# Substitutions in a minibinder against a MerR-type HTH domain

The binder covers a mostly helical patch on an HTH merR-type domain-containing protein. The patch mixes tyrosine rings, small residues and long polar side chains, several of them positively charged.

Target sequence: MTIKELEQRLDLPRASIRYYEQEGLLHPGRGANNYRDYTEEDLCTLEKVKLLRQLHLEVDTIRRIQAGELSLKEALDRQLGELSADQTALERSFRVCRALRAEGESYDALDPRPGCRRPSCS

Starting binder, 68 residues: QPFTPLEYALVKEVPKLPILKRSEMIAVHREFFKKNPGISKKDRKKLRKFLKENYGFNEKELKEIMGQ

Modelled complex:
Amino acid sequence: MTIKELEQRLDLPRASIRYYEQEGLLHPGRGANNYRDYTEEDLCTLEKVKLLRQLHLEVDTIRRIQAGELSLKEALDRQLGELSADQTALERSFRVCRALRAEGESYDALDPRPGCRRPSCS
Amino acid sequence: QPFTPLEYALVKEVPKLPILKRSEMIAVHREFFKKNPGISKKDRKKLRKFLKENYGFNEKELKEIMGQ
Repeated sequence: MTIKELEQRLDLPRASIRYYEQEGLLHPGRGANNYRDYTEEDLCTLEKVKLLRQLHLEVDTIRRIQAGELSLKEALDRQLGELSADQTALERSFRVCRALRAEGESYDALDPRPGCRRPSCS
Repeated sequence: QPFTPLEYALVKEVPKLPILKRSEMIAVHREFFKKNPGISKKDRKKLRKFLKENYGFNEKELKEIMGQ
């Protein structure tokens, strides 16, 4: 299939597909006229890449998984750790935001000191 | 067929993008041009064509991205 057909099936821009190819995540064959000829296997590979990128795995990490240098399980375990840390940080940000909103202080009165204490932050 | 260094720098700004909304994709590219004001008129022309061919941006979207 052509790169245009691949773009449409994956809902990915051509630039992304070309980038992943340049980074070594797929190796499409060439047709008789030297155009890239993408197979169903290439599509399957790119669907996996798209999923792992959606989970915020780096391109370099995906390459190592494909090469058998890192297991998918190990990579996902590390990513779950990072996502959990991000979730905790976001929860803290919600708490601080709600506390500051409830206090109703103006910008000029805002106290940026670390460790804003519940509910004594004023 | 390989990216030029400038095209690669542009494409590299989009590593989080396999599922970004169209508006987010536009915003990432707009920031690239904002951070790189010294790109020549010739290179901006080439990058405009590159963006059109490789991302499918229409003229309205290209104006927003590039300021023209």

At the outset, binder F3, Y8 and V11 gather around target Y19. Binder P15, P18 and I19 face target K50, R53 and Q54, while binder N54 and Y55 meet the target stretch from P13 to R18.

All structures and binding changes here are computed predictions, not measurements. Each step modifies the running best, which is initially the starting binder.

## Step 1: F3L

Note on F3L: predicted binding goes down sharply. In the binder's N-terminal loop, F3 rests against target R18, Y19 and Q22. With leucine, no reliable complex emerges, suggesting that a smaller aliphatic group cannot replace the flat ring.

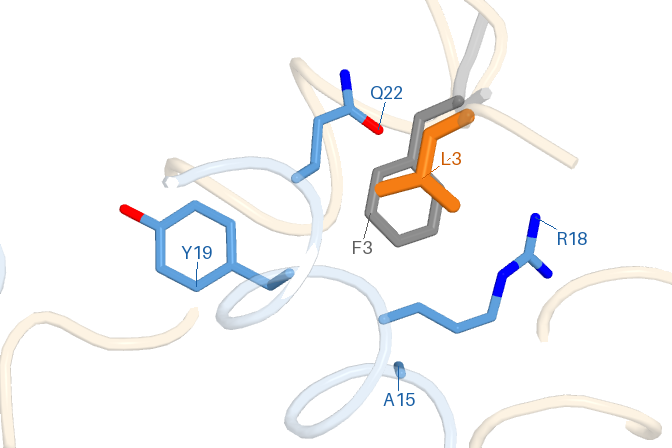
F3L, with the old side chain in gray, the new one in orange, and target A15, R18, Y19 and Q22 in blue. These views use one predicted model apiece and draw its polar contacts as dashes; the text goes by what most predictions agree on, which may be fewer bonds.

## Step 2: I19M

Carrying I19M, the binder is essentially unchanged in predicted binding. Its loop residue I19 lies against target K50 and Q54, whereas methionine keeps only Q54. The lost contact appears to cost little, but nothing is gained and isoleucine stays.

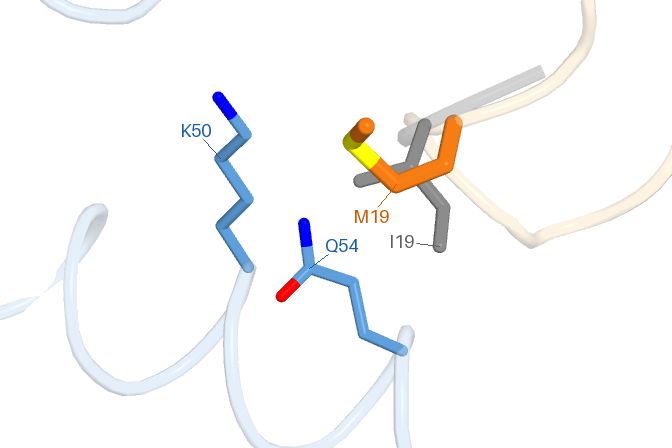
I19M beside target K50 and Q54.

## Step 3: P18G

Modelled binding by the P18G variant surpasses that of the running best. Binder P18, in the loop after helix 1, presses on target R53, which glycine only grazes. Reduced contact does not explain the gain, though a freer backbone may let the loop settle better. P18G is carried forward.

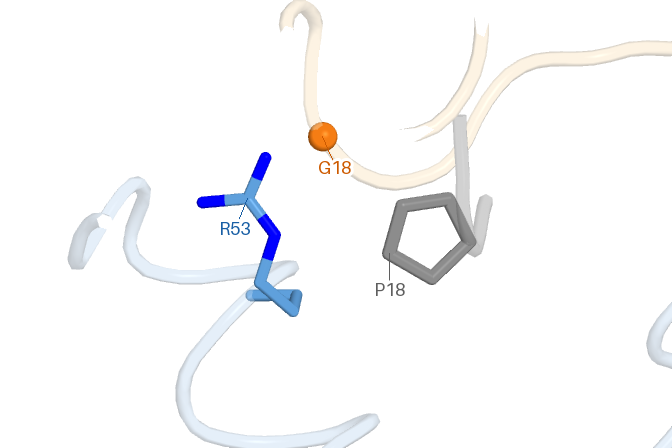
P18G near target R53, with the old binder superposed on the new pose.

## Step 4: F3I

F3I is predicted to come out far behind the running best. Binder F3 now adds a backbone hydrogen bond to target Q22 to its earlier packing, but the isoleucine variant has no dependable placement. As with leucine, hydrophobicity alone seems insufficient.

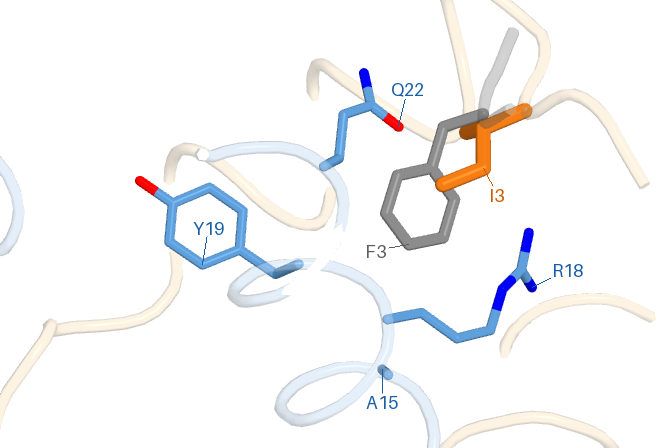
F3I, superposed on the earlier pose, with target A15, R18, Y19 and Q22.

## Step 5: P15K

With P15K, the binder's predicted hold loosens greatly. Binder P15, in helix 1, touches target Y19 and hydrogen-bonds through its backbone to target R53. The lysine variant cannot be placed with confidence, perhaps because it brings a positive charge close to that arginine.

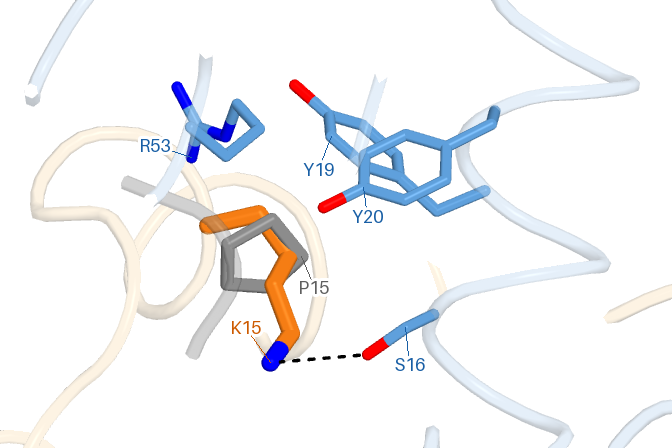
P15K among target S16, Y19, Y20 and R53.

## Step 6: V11F + L17F

V11F + L17F is expected to be strongly detrimental to binding. In binder helix 1, V11 sits against target Y19 and L17 only brushes target R53. No convincing complex is found with the two phenylalanines. Crowding is plausible, but neither substitution can be blamed individually.

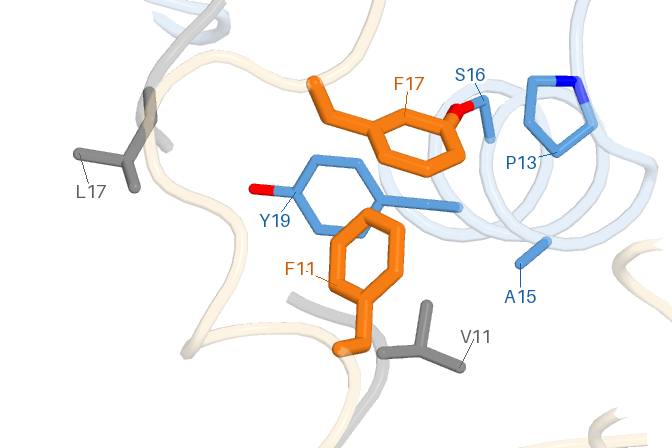
V11F + L17F with target P13, A15, S16 and Y19.

## Step 7: G18Y + M25V

With G18Y + M25V, computed binding drops steeply. Beforehand, binder G18 scarcely reaches target R53, and binder M25, in helix 2, scarcely reaches target P13. Afterwards the binding mode is uncertain. Such faint contacts do not explain the loss, which could stem from either substitution.

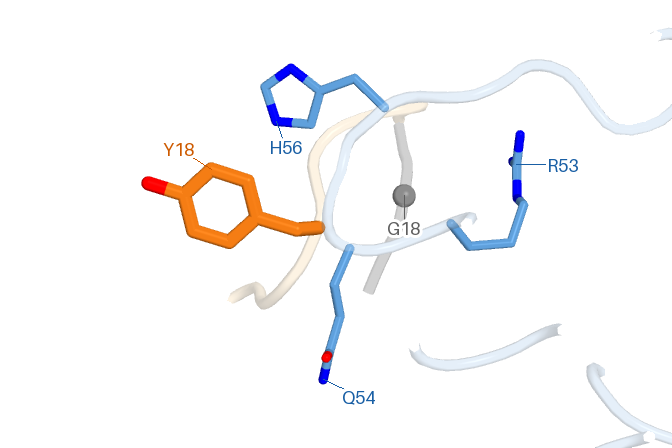
G18Y with target R53, Q54 and H56.

## Step 8: K12R + L17Y

Carrying K12R + L17Y, both in helix 1, the binder improves in predicted binding. Its R12 lies against target Y19, as lysine did, and its Y17 skims target H56 as well as R53. Arginine's flat guanidinium group may suit the target's tyrosine ring, but the contacts change little and the two effects cannot be separated. Both substitutions join the running best.

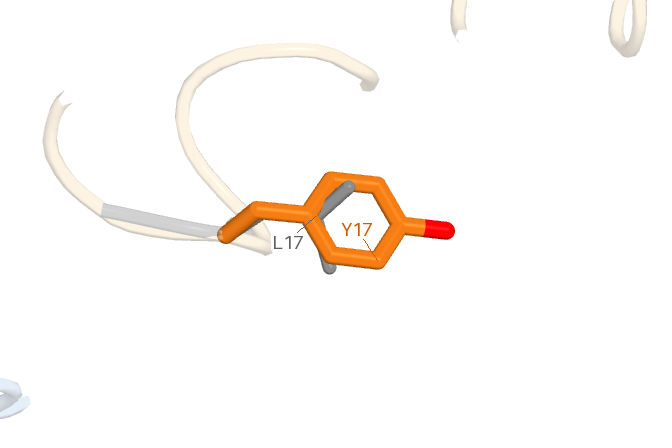
L17Y, with no target residue near enough to be drawn.

## Step 9: G18E + Y55V

Modelled binding by the G18E + Y55V variant trails the running best by a wide margin. Binder E18 reaches target L12, K50 and R53 and hydrogen-bonds to target Y20, while binder Y17 gains target P13. However, binder I19 loses target K50, and V55, in binder helix 3, hardly reaches target P13 and A15, which tyrosine covered.

Burying a carboxylate, losing glycine's flexibility or removing the ring could each be costly. New contacts do not guarantee a better design.

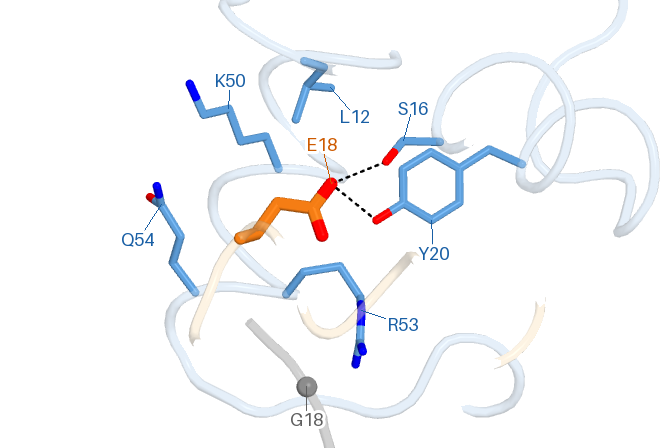
G18E with target L12, S16, Y20, K50, R53 and Q54, the old binder superposed on the new pose.

## Step 10: I19L

I19L is predicted to fall far behind the running best. Like isoleucine at this stage, leucine contacts target K50, R53 and Q54, and it adds a hydrogen bond between its backbone and that of R53. Elsewhere, binder F3 loses its backbone bond to target Q22. Altered branching may shift the binder, although the contacts hardly account for so large a loss.

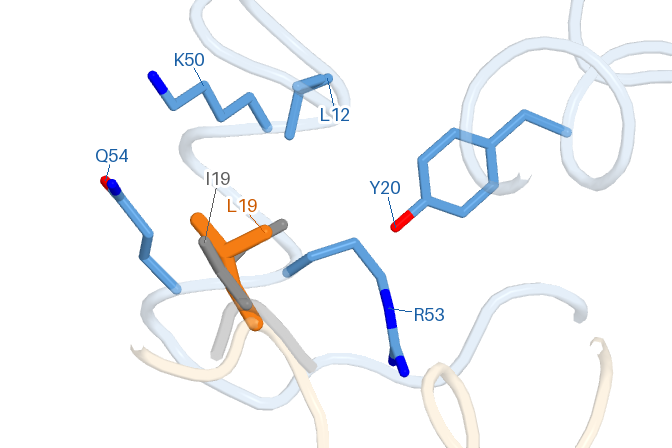
I19L with target L12, Y20, K50, R53 and Q54.

## Step 11: F3G

With F3G, the modelled hold on the target loosens drastically. Glycine removes the side chain that spans target R18, Y19 and Q22, and no trustworthy arrangement remains. This supports reading the binder's phenyl ring as an anchor.

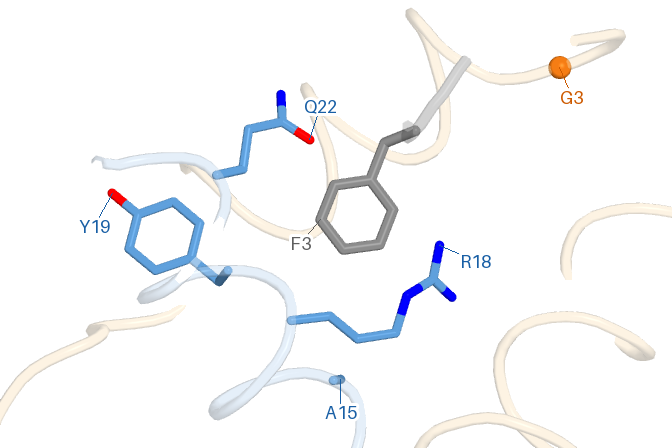
F3G, superposed on the earlier pose, with target A15, R18, Y19 and Q22.

## Step 12: Q1H

Q1H is expected to be neutral for binding. The binder's first residue hydrogen-bonds to target R18 through its backbone in both versions, which probably explains why the side chain matters little. Glutamine is retained.

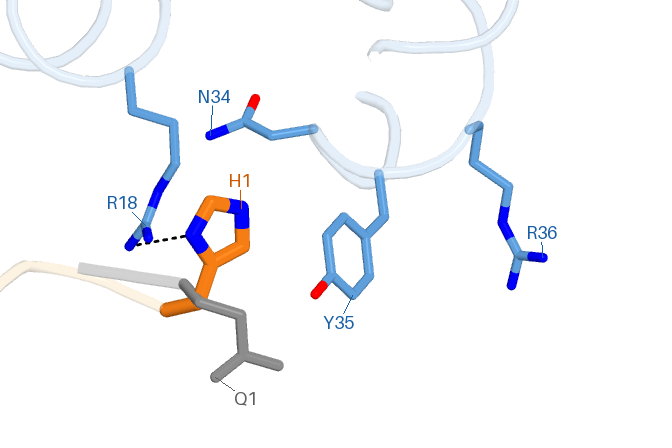
Q1H with target R18, N34, Y35 and R36.

## Step 13: N54L

Note on N54L: predicted binding falls heavily. Binder N54, in helix 3, forms backbone hydrogen bonds with target R14 and A15 and a further bond to target R18. Leucine lies against R14 and A15 but keeps only the bond to A15, and binder F3 loses contact with target Y19. Asparagine's polar amide seems to help align this part of the interface.

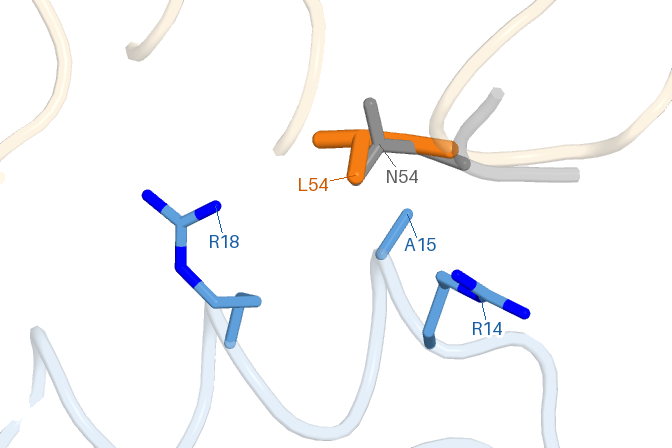
N54L with target R14, A15 and R18.

## Step 14: F3Y

Carrying F3Y, the binder is severely impaired in predicted binding. Tyrosine adds just a hydroxyl to the ring lying against target R18, Y19 and Q22, yet the complex is no longer well defined. The site may lack room for that group, or a partner for it.

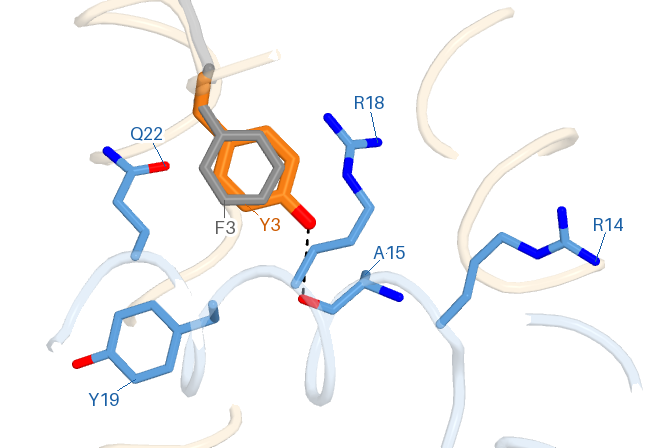
F3Y with target R14, A15, R18, Y19 and Q22.

## Step 15: F3W + K16R

Computed binding by the F3W + K16R variant lags far behind the running best, with no reliable bound structure. Binder K16, in helix 1, only grazes target R53, whereas F3 is closely engaged. The other position 3 results make the bulky tryptophan the likelier cause, though it is not tried alone.

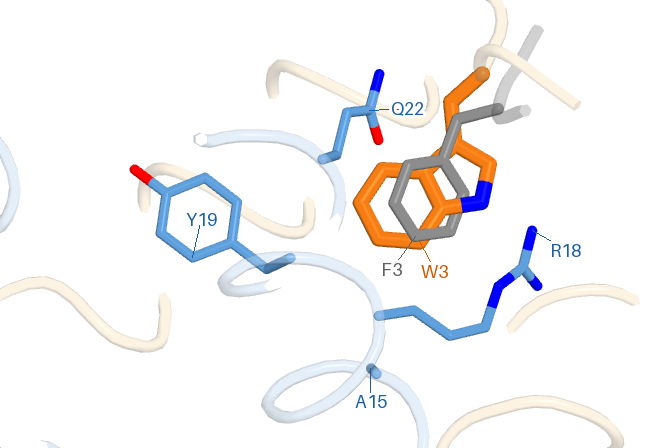
F3W with target A15, R18, Y19 and Q22.

## Step 16: P15M

P15M is predicted to come out ahead of the running best. Methionine keeps proline's contact with target Y19 and the backbone bond to target R53, and extends to target S16 and Y20. Binder M25 also settles onto target P13, while binder V11 loses a contact with target A15.

Lysine is similarly long but fares poorly here, so the site appears to reward reach without charge. P15M is carried forward.

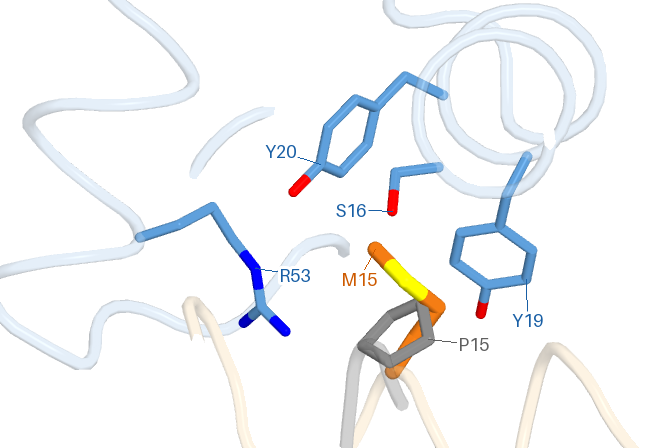
P15M among target S16, Y19, Y20 and R53.

## Step 17: E53L

With E53L, the predicted hold is about the same. Glutamate and leucine at this position in binder helix 3 both make only glancing contact with target R14, suggesting that the charge contributes little. Glutamate stays.

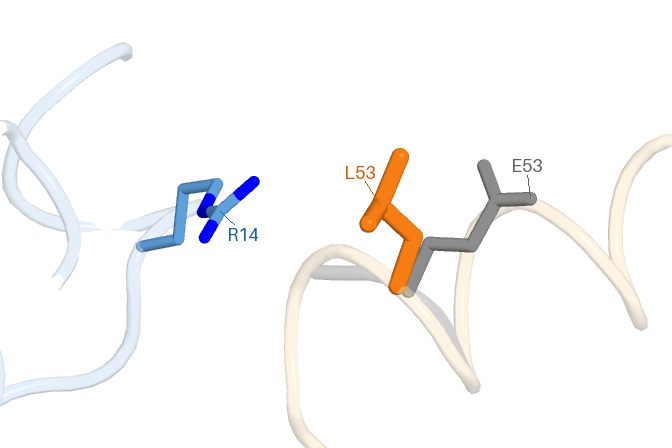
E53L near target R14.

## Step 18: F3K

F3K is expected to be highly detrimental to binding. Lysine finds no consistent contact in place of the ring's contacts with target R18, Y19 and Q22, and binder Q1 loses its backbone bond to target R18. Losing phenylalanine's shape is probably enough, though repulsion from that arginine may contribute.

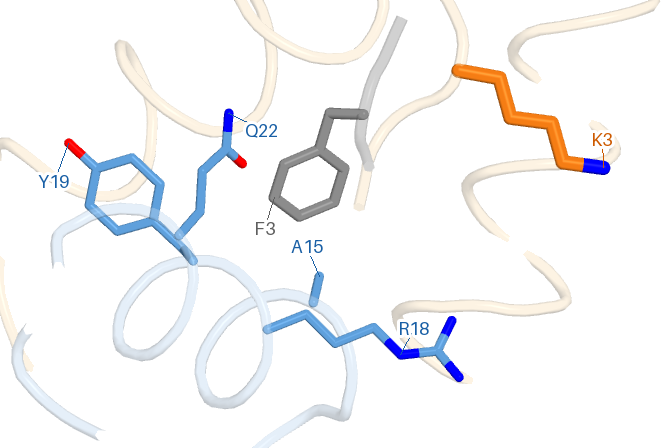
F3K with target A15, R18, Y19 and Q22.

## Step 19: P2K

With P2K, predicted binding stays put. In the binder's N-terminal loop, proline and lysine alike merely brush target R18 and Q22, consistent with a peripheral position. Proline is retained.

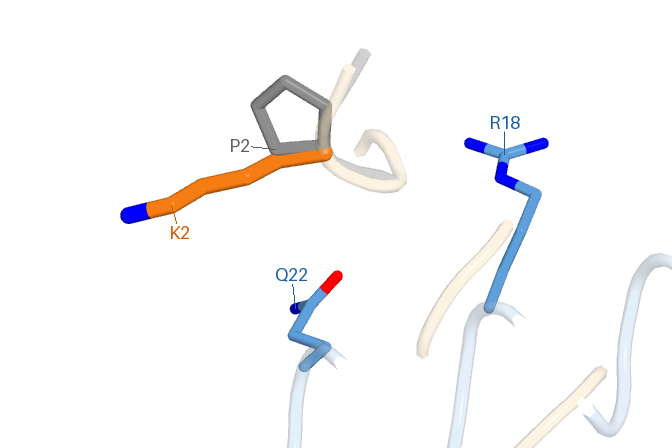
P2K near target R18 and Q22.

## The resulting design

The overall best carries K12R + P15M + L17Y + P18G. Its interface is confidently modelled, and its predicted binding is far better than that of the starting binder.

Final sequence: QPFTPLEYALVREVMKYGILKRSEMIAVHREFFKKNPGISKKDRKKLRKFLKENYGFNEKELKEIMGQ

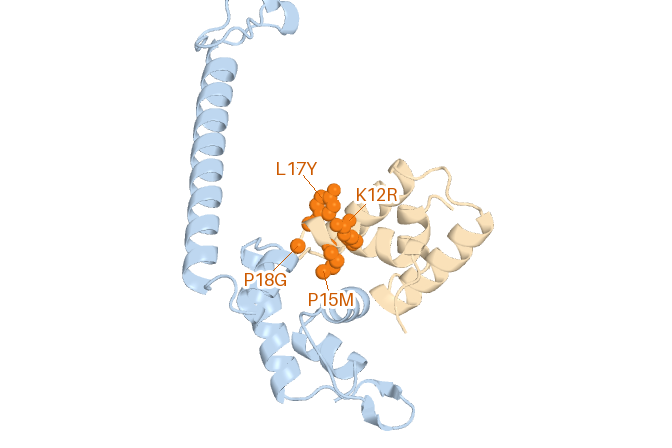
The final complex, with the target in pale blue, the binder in pale orange and side chains that differ from the start as orange spheres.

## What this target wants from a binder

The predictions favor a cluster around target Y19, made of binder F3, Y8, V11, R12 and M15, with Y8 also hydrogen-bonding to target E23. Position 3 calls for phenylalanine, and position 15 for a long, uncharged side chain such as methionine. Binder R12 and Y17 are supported only as a pair.

Beside target K50, R53 and Q54, the favored binder loop has glycine at 18 and isoleucine at 19. In binder helix 3, N54 supplies hydrogen bonds and Y55 covers target P13 and A15, although that tyrosine is never changed alone. Binder positions 1, 2 and 53 tolerate the substitutions tried.

On the binder, the predictions argue against replacing F3, even with tyrosine, against lysine at 15, and against leucine at 19 or 54. Larger residues at 11 and 18 are also suspect, though they are tried only in paired substitutions.